Single substitutions in a nanobody directed at a Streptomyces DinB family protein

The target, a DinB family protein from Streptomyces, had the sequence: MSPSLERPPFQADERTALLGWLDLQRQILRWKCEGLSEADAHRSVIPTSPAMTMAGLISHMRWVEHTWLEVLFLGGDKTQNPSLVEMGADADWRTDGSSLRQLLAEYEAQCVRSNEIVAGASLDDVGRHPDFRSSSANLRWMLIHLVEETGRHAGHADIVRELLDGGKGYY

The starting binder, a 117-residue nanobody, had the sequence: QVQLQESGGGLVEAGGSLRLSCLGSGLTDSDLQMGWFRQAPGKEREFVASIWWKSGSTNYADSVKGRFTISRDNAKNTVYLQMSSLKPEDTAVYYCAGRSLGSPPVWGQGTQVTVSS

The two are predicted to dock like this:
């Protein structure tokens, strides 16, 4: 996974474009965490969404990728994923005392596993989890959704970071 | 769109049993999770049990494992909570909830369960 914040090539095949855009959103999200203290990473600064901390965003995105690729696409075990076993609000936003460093390491490990899953499959392959209607989506659909959601939460991270210490931009 | 109505609450002696029902409408999403929460006075709402609508997979809070059973009847759009071996600490307002994957829960209005010692 490249540390670069570069857009994918303007003339890329579909797989390269989808993976490149997803990786860019992942790297922006990680970049928004750079230089942030552990205390600030857990600080709630949006009164109407108190779980939306920087650490919470990283936790949430790890579990979103796990949901779509490990569980819905591969048909894997849903019982390890708090968003799929707990019905309470914010289960996958909960950090349980984990440091931002640990949460980033877990997110990065999930991104590696996500890439391995994608590399082993066709974009036309459909998910295989018997319990979920959303598993009927193909991998192409799931990747587009991951780009959309990671980008949306990168925008939330922009606002959270700016409120914490005035940090701006990915560009 | 999802609307939920609980029933079956009441007063019961410790050690007794009670069955709660939750009638739903708008239950068209196959990635729907249904469940029960409870809230005692002055406390936060806490998870009790959940069931995935399509698969029937369940999960339980540790405090109720072995005593409570969640089930559903897809044809009747109804989720049940069978409570047995009730204790005074089970006294609470019980809420039915429904959640589509990726969305916050929708709540019913609640039904009171009171367990006397």
């Amino acid at each position: 996974m490249s540390p670069s914040l570069e857009r994918p090539p303007f003339q890329a095949d579909e797989r390269t474009a989808l993976l490149g855009w997803l990786d860019l959103q992942r790297q922006i999200l990680r970049w928004k965490c750079e230089g942030l203290s552990e205390a600030d990473a857990h600080r709630s600064v949006i009164p109407t969404s108190p779980a939306m901390t920087m650490a919470g965003l990283i936790s949430h995105m790890r579990w979103v990728e796990h949901t779509w690729l490990e569980v819905l696409f591969l048909g894997g075990d849903k019982t390890q994923n708090p968003s799929l076993v707990e019905m309470g609000a914010d289960a996958d936003w909960r950090t349980d005392g984990s440091s931002l460093r640990q949460l980033l390491a877990e997110y990065e490990a999930q991104c590696v596993r996500s890439n391995e899953i994608v590399a082993g499959a066709s974009l036309d392959d459909v998910g295989r989890h018997p319990d979920f209607r959303s598993s009927s989506a193909n991998l192409r659909w799931m990747l587009i959704h991951l780009v959309e959601e990671t980008g949306r939460h990168a925008g939330h991270a922009d606002i959270v970071r700016e409120l914490l210490d005035g940090g701006k931009g990915y560009y | 769109q999802v609307q939920l109505q609980e029933s079956g609450g009441g007063l019961v002696e410790a050690g007794g049993s009670l069955r709660l029902s939750c009638l739903g409408s708008g239950l068209t999403d196959s990635d729907l999770q249904m469940g029960w929460f409870r809230q005692a006075p002055g406390k936060e709402r806490e998870f009790v049990a959940s069931i995935w609508w399509k698969s029937g997979s369940t999960n339980y809070a540790d405090s109720v494992k072995g005593r409570f059973t969640i089930s559903r009847d897809n044809a009747k759009n109804t989720v049940y909570l069978q409570m047995s071996s009730l204790k005074p600490e089970d006294t609470a307002v019980y809420y039915c909830a429904g959640r589509s994957l990726g969305s916050p829960p929708v709540w019913g209005q609640g039904t009171q369960v009171t367990v006397s010692s």

The site on the target comprised Thr67, Leu72, Ser83, Leu84, Val85, Arg133 and Ser134 in helices, and Lys78, Glu86 to Ala89 and Pro130 to Phe132 in loops. Numbering is sequential along each chain and follows no antibody scheme. All structures and changes in binding described here were computed, not measured.

The verdict on D31H was sharply reduced predicted binding. The binder's Asp31, in CDR1, had rested against target Phe132, Arg133 and Ser134, hydrogen bonding to the backbone of the latter two and to the Ser134 side chain. The histidine mutant could not be placed reliably, which suggested that a larger, mostly neutral ring could not replace the compact carboxylate.

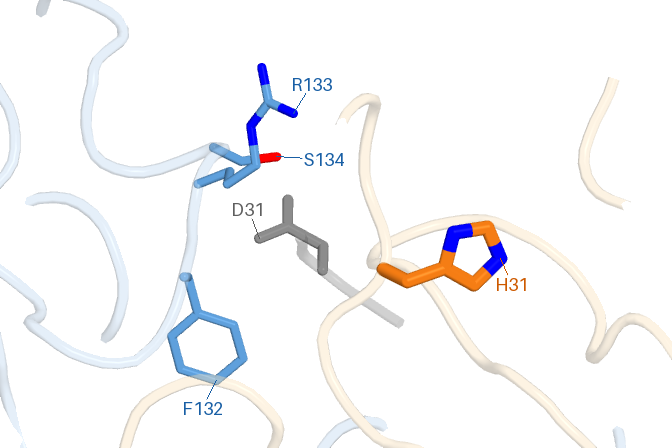
D31H beside target Phe132, Arg133 and Ser134, with the old side chain gray, the new one orange and target residues blue. Here and below, any dashes link polar atoms that lie close in one sampled model; the discussion ignores those that don't recur across predictions.

L101V weakened the modelled interaction. Leu101, in CDR3, had only grazed target Leu72 and Leu84, yet the shorter valine left no dependable pose. Such light contacts did little to explain the loss.

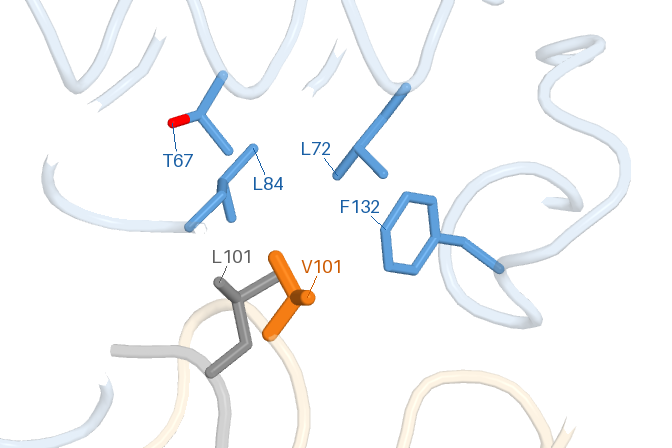
L101V with target Thr67, Leu72, Leu84 and Phe132.

Following S30T, the complex showed essentially unchanged predicted binding, and the swap was not kept. Serine and threonine alike just brushed target Arg133 from CDR1, so the added methyl apparently had room. Elsewhere, the binder's Trp52 lost its hydrogen bond to the target's Leu84 backbone.

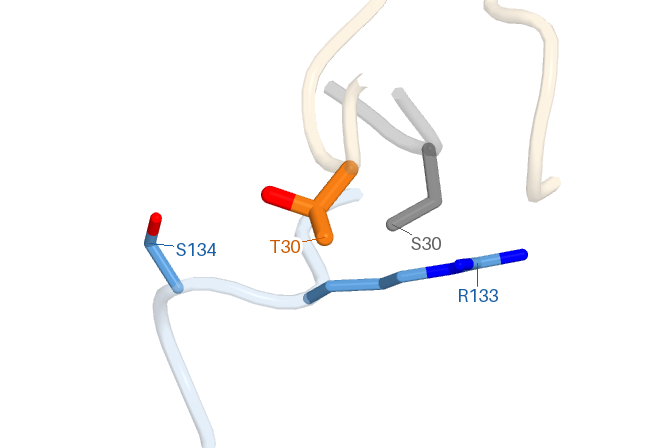
S30T with target Arg133 and Ser134.

The S55G mutant was predicted to bind more avidly than the starting design, and it became the best design so far. Ser55, in CDR2, had packed against target Asp131, whereas glycine only skimmed Pro130 and Asp131. However, the binder's Trp52 now packed against Asp131, Ser57 hydrogen bonded to it, and Leu101 settled against target Leu84. Removing the side chain probably let the loop fit more closely around Asp131.

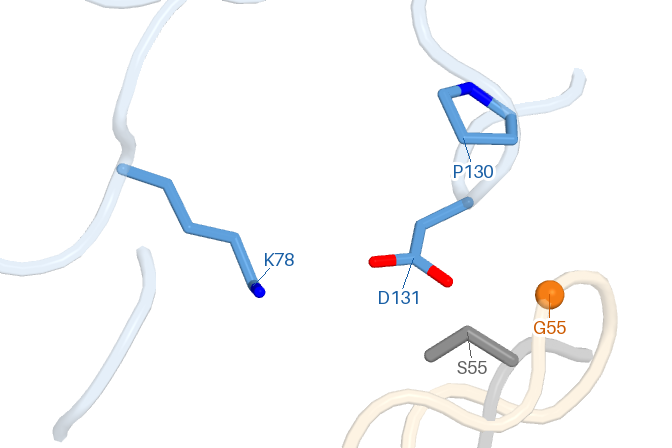
S55G with target Lys78, Pro130 and Asp131.

Made on this Gly55 background, L101V greatly reduced predicted binding. Leucine's packing against target Leu84 gave way to faint contact between valine and Leu84 and Phe132, and the binder's Asp29 lost a salt bridge to target Arg133. Valine had now fared worse in both backgrounds, perhaps because it reached less far toward this hydrophobic patch.

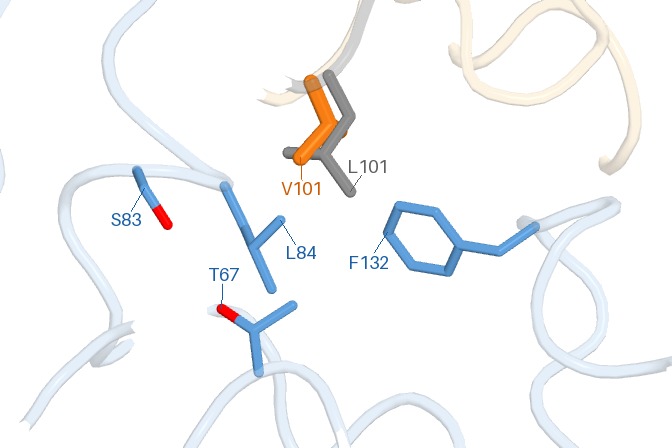
L101V on the Gly55 background, with target Thr67, Ser83, Leu84 and Phe132.

N59S left the modelled interaction much as it was and was not carried forward. Asn59, in CDR2, had hydrogen bonded to the backbone of target Val85, while the shorter serine made no lasting contact. That bond therefore seemed dispensable.

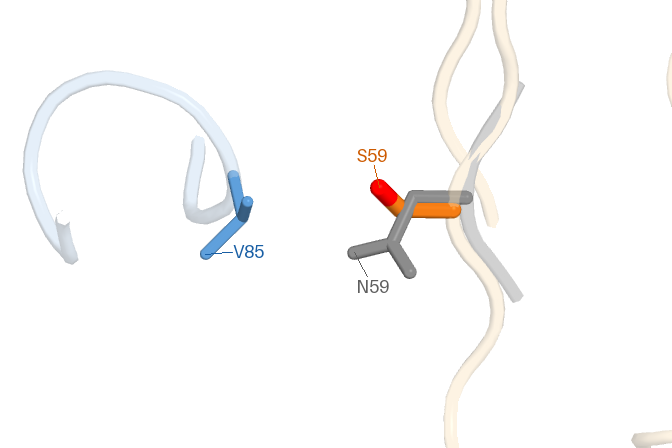
N59S with target Val85.

Following S57T, the complex showed impaired predicted binding. Ser57, in CDR2, had hydrogen bonded to target Lys78 and, through both side chain and backbone, to Asp131. Threonine kept the bond to Lys78 and packed against it, but lost the bonds to Asp131. The binder's Trp52 also lost its packing against Asp131, and Leu101 against Leu84. The extra methyl may have displaced the loop, so that a hydroxyl alone was not enough.

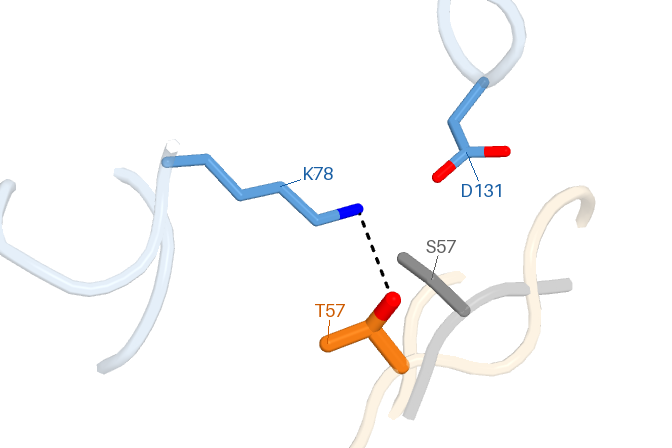
S57T with target Lys78 and Asp131.

The P105W mutant was expected to bind far less avidly than the best design so far. Pro105, in CDR3, had lain in light contact with target Met87 and Ala89, and tryptophan yielded no trustworthy pose. The bulky indole may not have fitted, or the loop may have needed proline's rigidity.

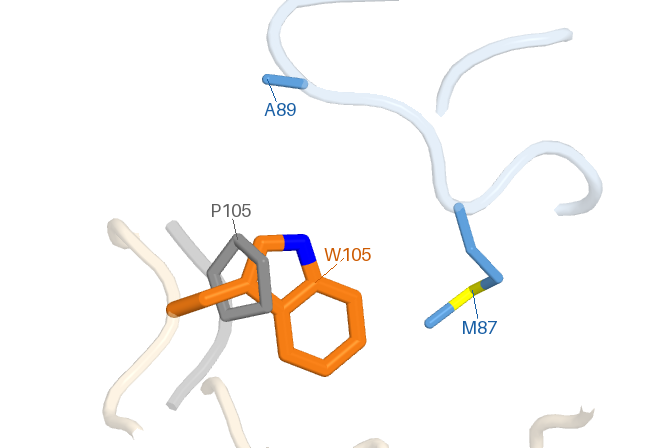
P105W with target Met87 and Ala89.

The verdict on W52Y was greatly improved predicted binding, making this mutant the best design so far. Trp52, in CDR2, had packed against target Leu84, Asp131 and Phe132 and hydrogen bonded to the Leu84 backbone. Tyrosine retained that bond and the packing against Asp131 and Phe132, but leaned on Lys78 instead of Leu84. The slimmer ring, still able to donate a hydrogen bond, plausibly fitted the space better. The gain came despite the binder losing Asp29's salt bridge to Arg133 and Leu101's packing against Leu84, so neither appeared essential.

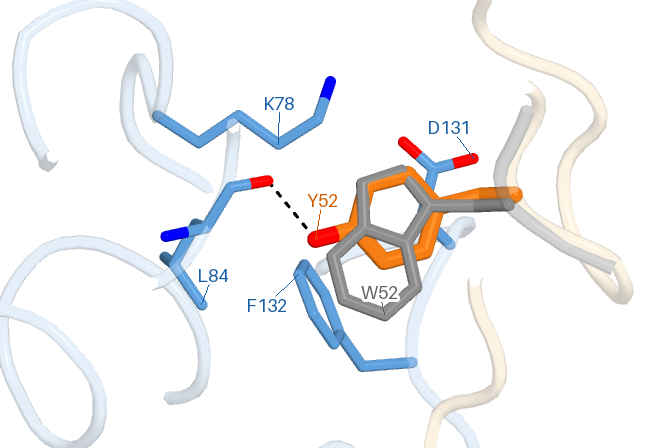
W52Y with target Lys78, Leu84, Asp131 and Phe132.

S57A, made with Gly55 and Tyr52 in place, severely weakened the modelled interaction. Alanine lacked the hydroxyl with which serine had engaged target Lys78 and Asp131, and no reliable pose emerged. Together with the threonine result, this implied that the position needed both a hydroxyl and a small, unbranched side chain.

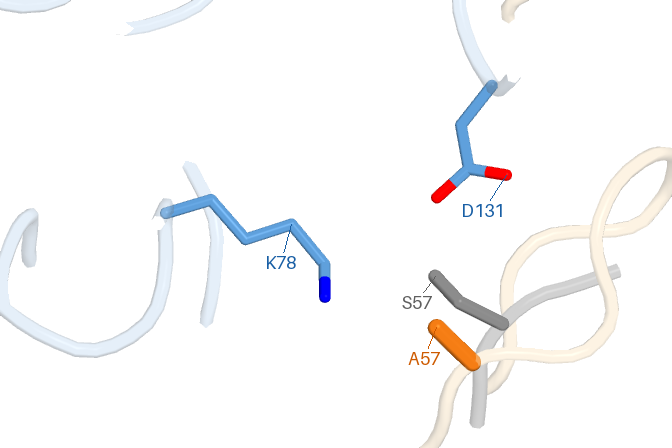
S57A with target Lys78 and Asp131.

Following Q33M, predicted binding was about the same, and Gln33 was retained. Both side chains packed against target Met87 from CDR1. In the mutant, the binder's Ala97 took up packing against Met87 as Ser50 lost it, and Arg99 gained hydrogen bonds to the backbone of target Glu86 and Met87. Similar length seemed to matter more here than polarity.

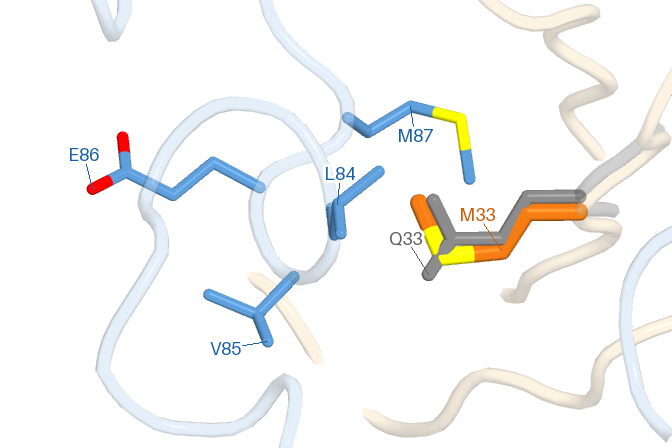
Q33M with target Leu84, Val85, Glu86 and Met87.

The G55S mutant, which restored the original serine alongside Tyr52, was predicted to bind far less avidly than the best design so far. Where glycine had scarcely met target Pro130 and Asp131, serine packed against Asp131 and hydrogen bonded to it. Yet the binder's Gly56 backbone and both the backbone and side chain of Ser57 lost their bonds to that aspartate. As with the forward swap, a side chain at 55 appeared to obstruct its neighbours, at a cost its own contacts did not repay.

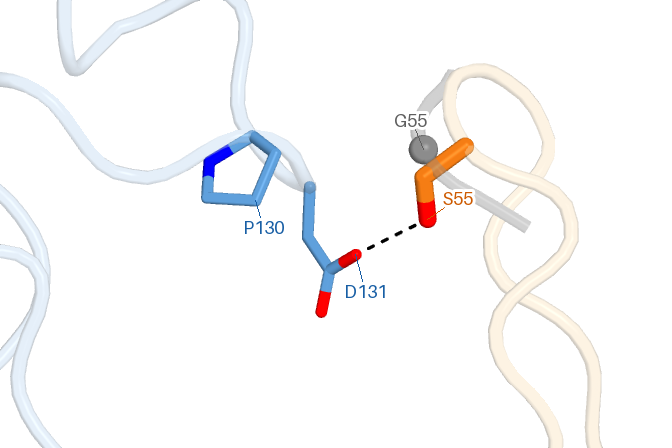
G55S with target Pro130 and Asp131.

The verdict on M34I was a large fall in predicted binding. Either residue at this CDR1 position made only marginal contact with target Met87, but other contacts shifted. The binder's Asp31 lost its packing against Ser134, and Lys54 its hold on Pro130 and Asp131, while Ser30 gained packing against Arg133 and Asn59 a hydrogen bond to Lys78. This position usually faces the nanobody core, so a branched side chain may have disturbed the loops from beneath.

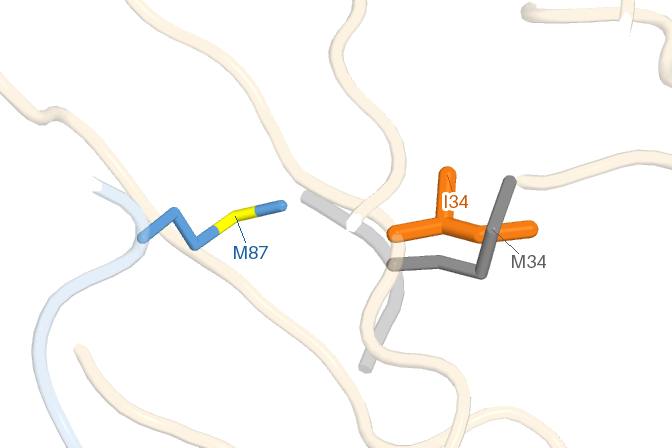
M34I with target Met87.

G98F greatly weakened the modelled interaction. Phenylalanine, like glycine, hardly reached target Met87 from the base of CDR3. The binder even gained packing, of Asp31 against Arg133, Lys54 against Phe132 and Asn59 against Val85. The contacts thus did not explain the result, although strain within the binder was possible.

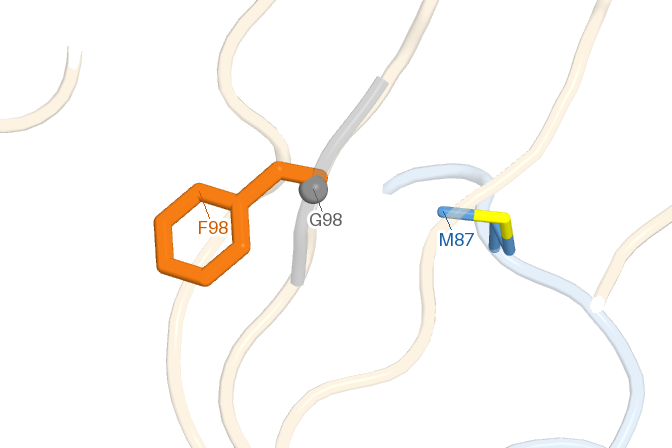
G98F with target Met87.

Following D29N, the complex showed impaired predicted binding. Asp29, in CDR1, had been in glancing contact with target Arg133, and asparagine kept no steady contact. Since the swap removed the charge while preserving the shape, loss of a loose electrostatic attraction was a reasonable inference.

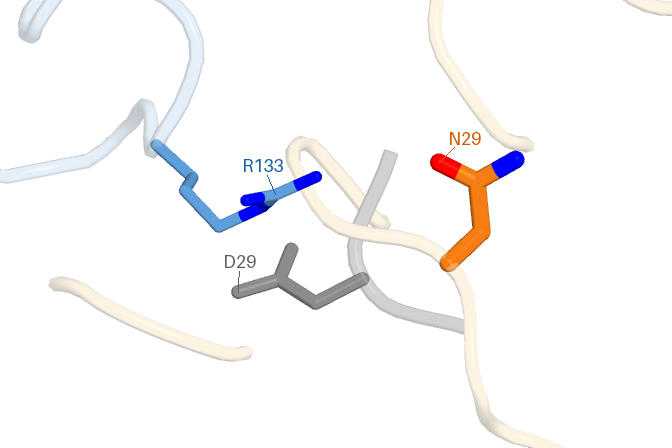
D29N with target Arg133.

The D31L mutant was expected to bind far less avidly than the best design so far. Aspartate had packed against target Phe132 and Ser134 and hydrogen bonded to Ser134 and the backbone of Arg133 and Ser134. Leucine, similarly branched but unable to accept hydrogen bonds, gave no credible pose. Like histidine, it pointed to a need for the carboxylate.

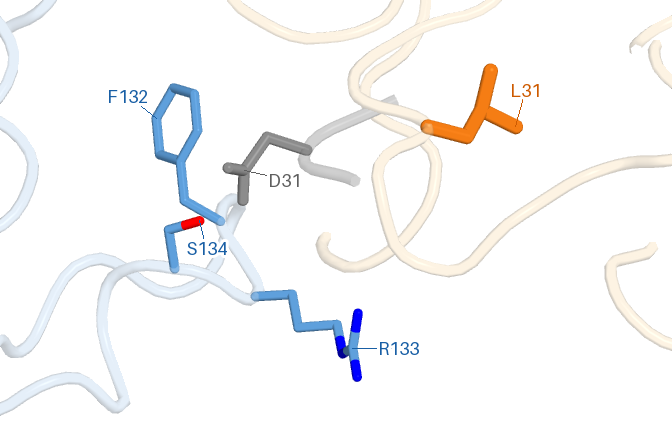
D31L, laid onto the earlier design's pose, with target Phe132, Arg133 and Ser134.

The best design overall carried S55G and W52Y. It was predicted to bind far better than the starting nanobody, with a confidently modelled interface, and its sequence was: QVQLQESGGGLVEAGGSLRLSCLGSGLTDSDLQMGWFRQAPGKEREFVASIYWKGGSTNYADSVKGRFTISRDNAKNTVYLQMSSLKPEDTAVYYCAGRSLGSPPVWGQGTQVTVSS

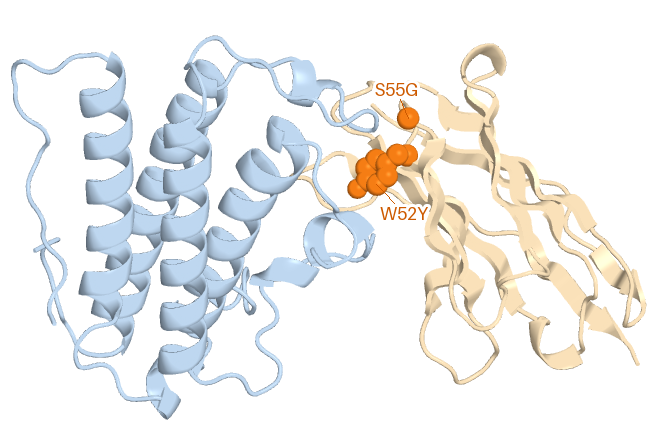
The whole final complex, with the target pale blue, the binder pale orange and side chains differing from the start as orange spheres.

The predictions favored a binder that gripped the target's Pro130 to Ser134 stretch with small, precisely placed polar groups. In CDR1, this meant aspartate at 31 to bond with Arg133 and Ser134, supported by a negative charge at 29. In CDR2, it meant tyrosine at 52 against Lys78, Asp131 and Phe132, bonded to the Leu84 backbone, and serine at 57 bridging Lys78 and Asp131. Glycine at 55 apparently left room for Gly56 and Ser57 to reach Asp131, while Lys54 bonded to the Pro130 backbone.

A second patch centred on target Met87, which was covered by the binder's Gln33, Phe37, Ser50 and Arg99, the last also bonding to the Ser83 backbone. Leu101 and Pro105 flanked it, against target Thr67 and Ala89 respectively. Threonine at 30, methionine at 33 and serine at 59 were each tolerated without gain. The predictions disfavored histidine or leucine at 31, asparagine at 29, serine at 55, threonine or alanine at 57, isoleucine at 34, valine at 101, and the large aromatics tried at 98 and 105, even though several of these positions had made little direct contact with the target.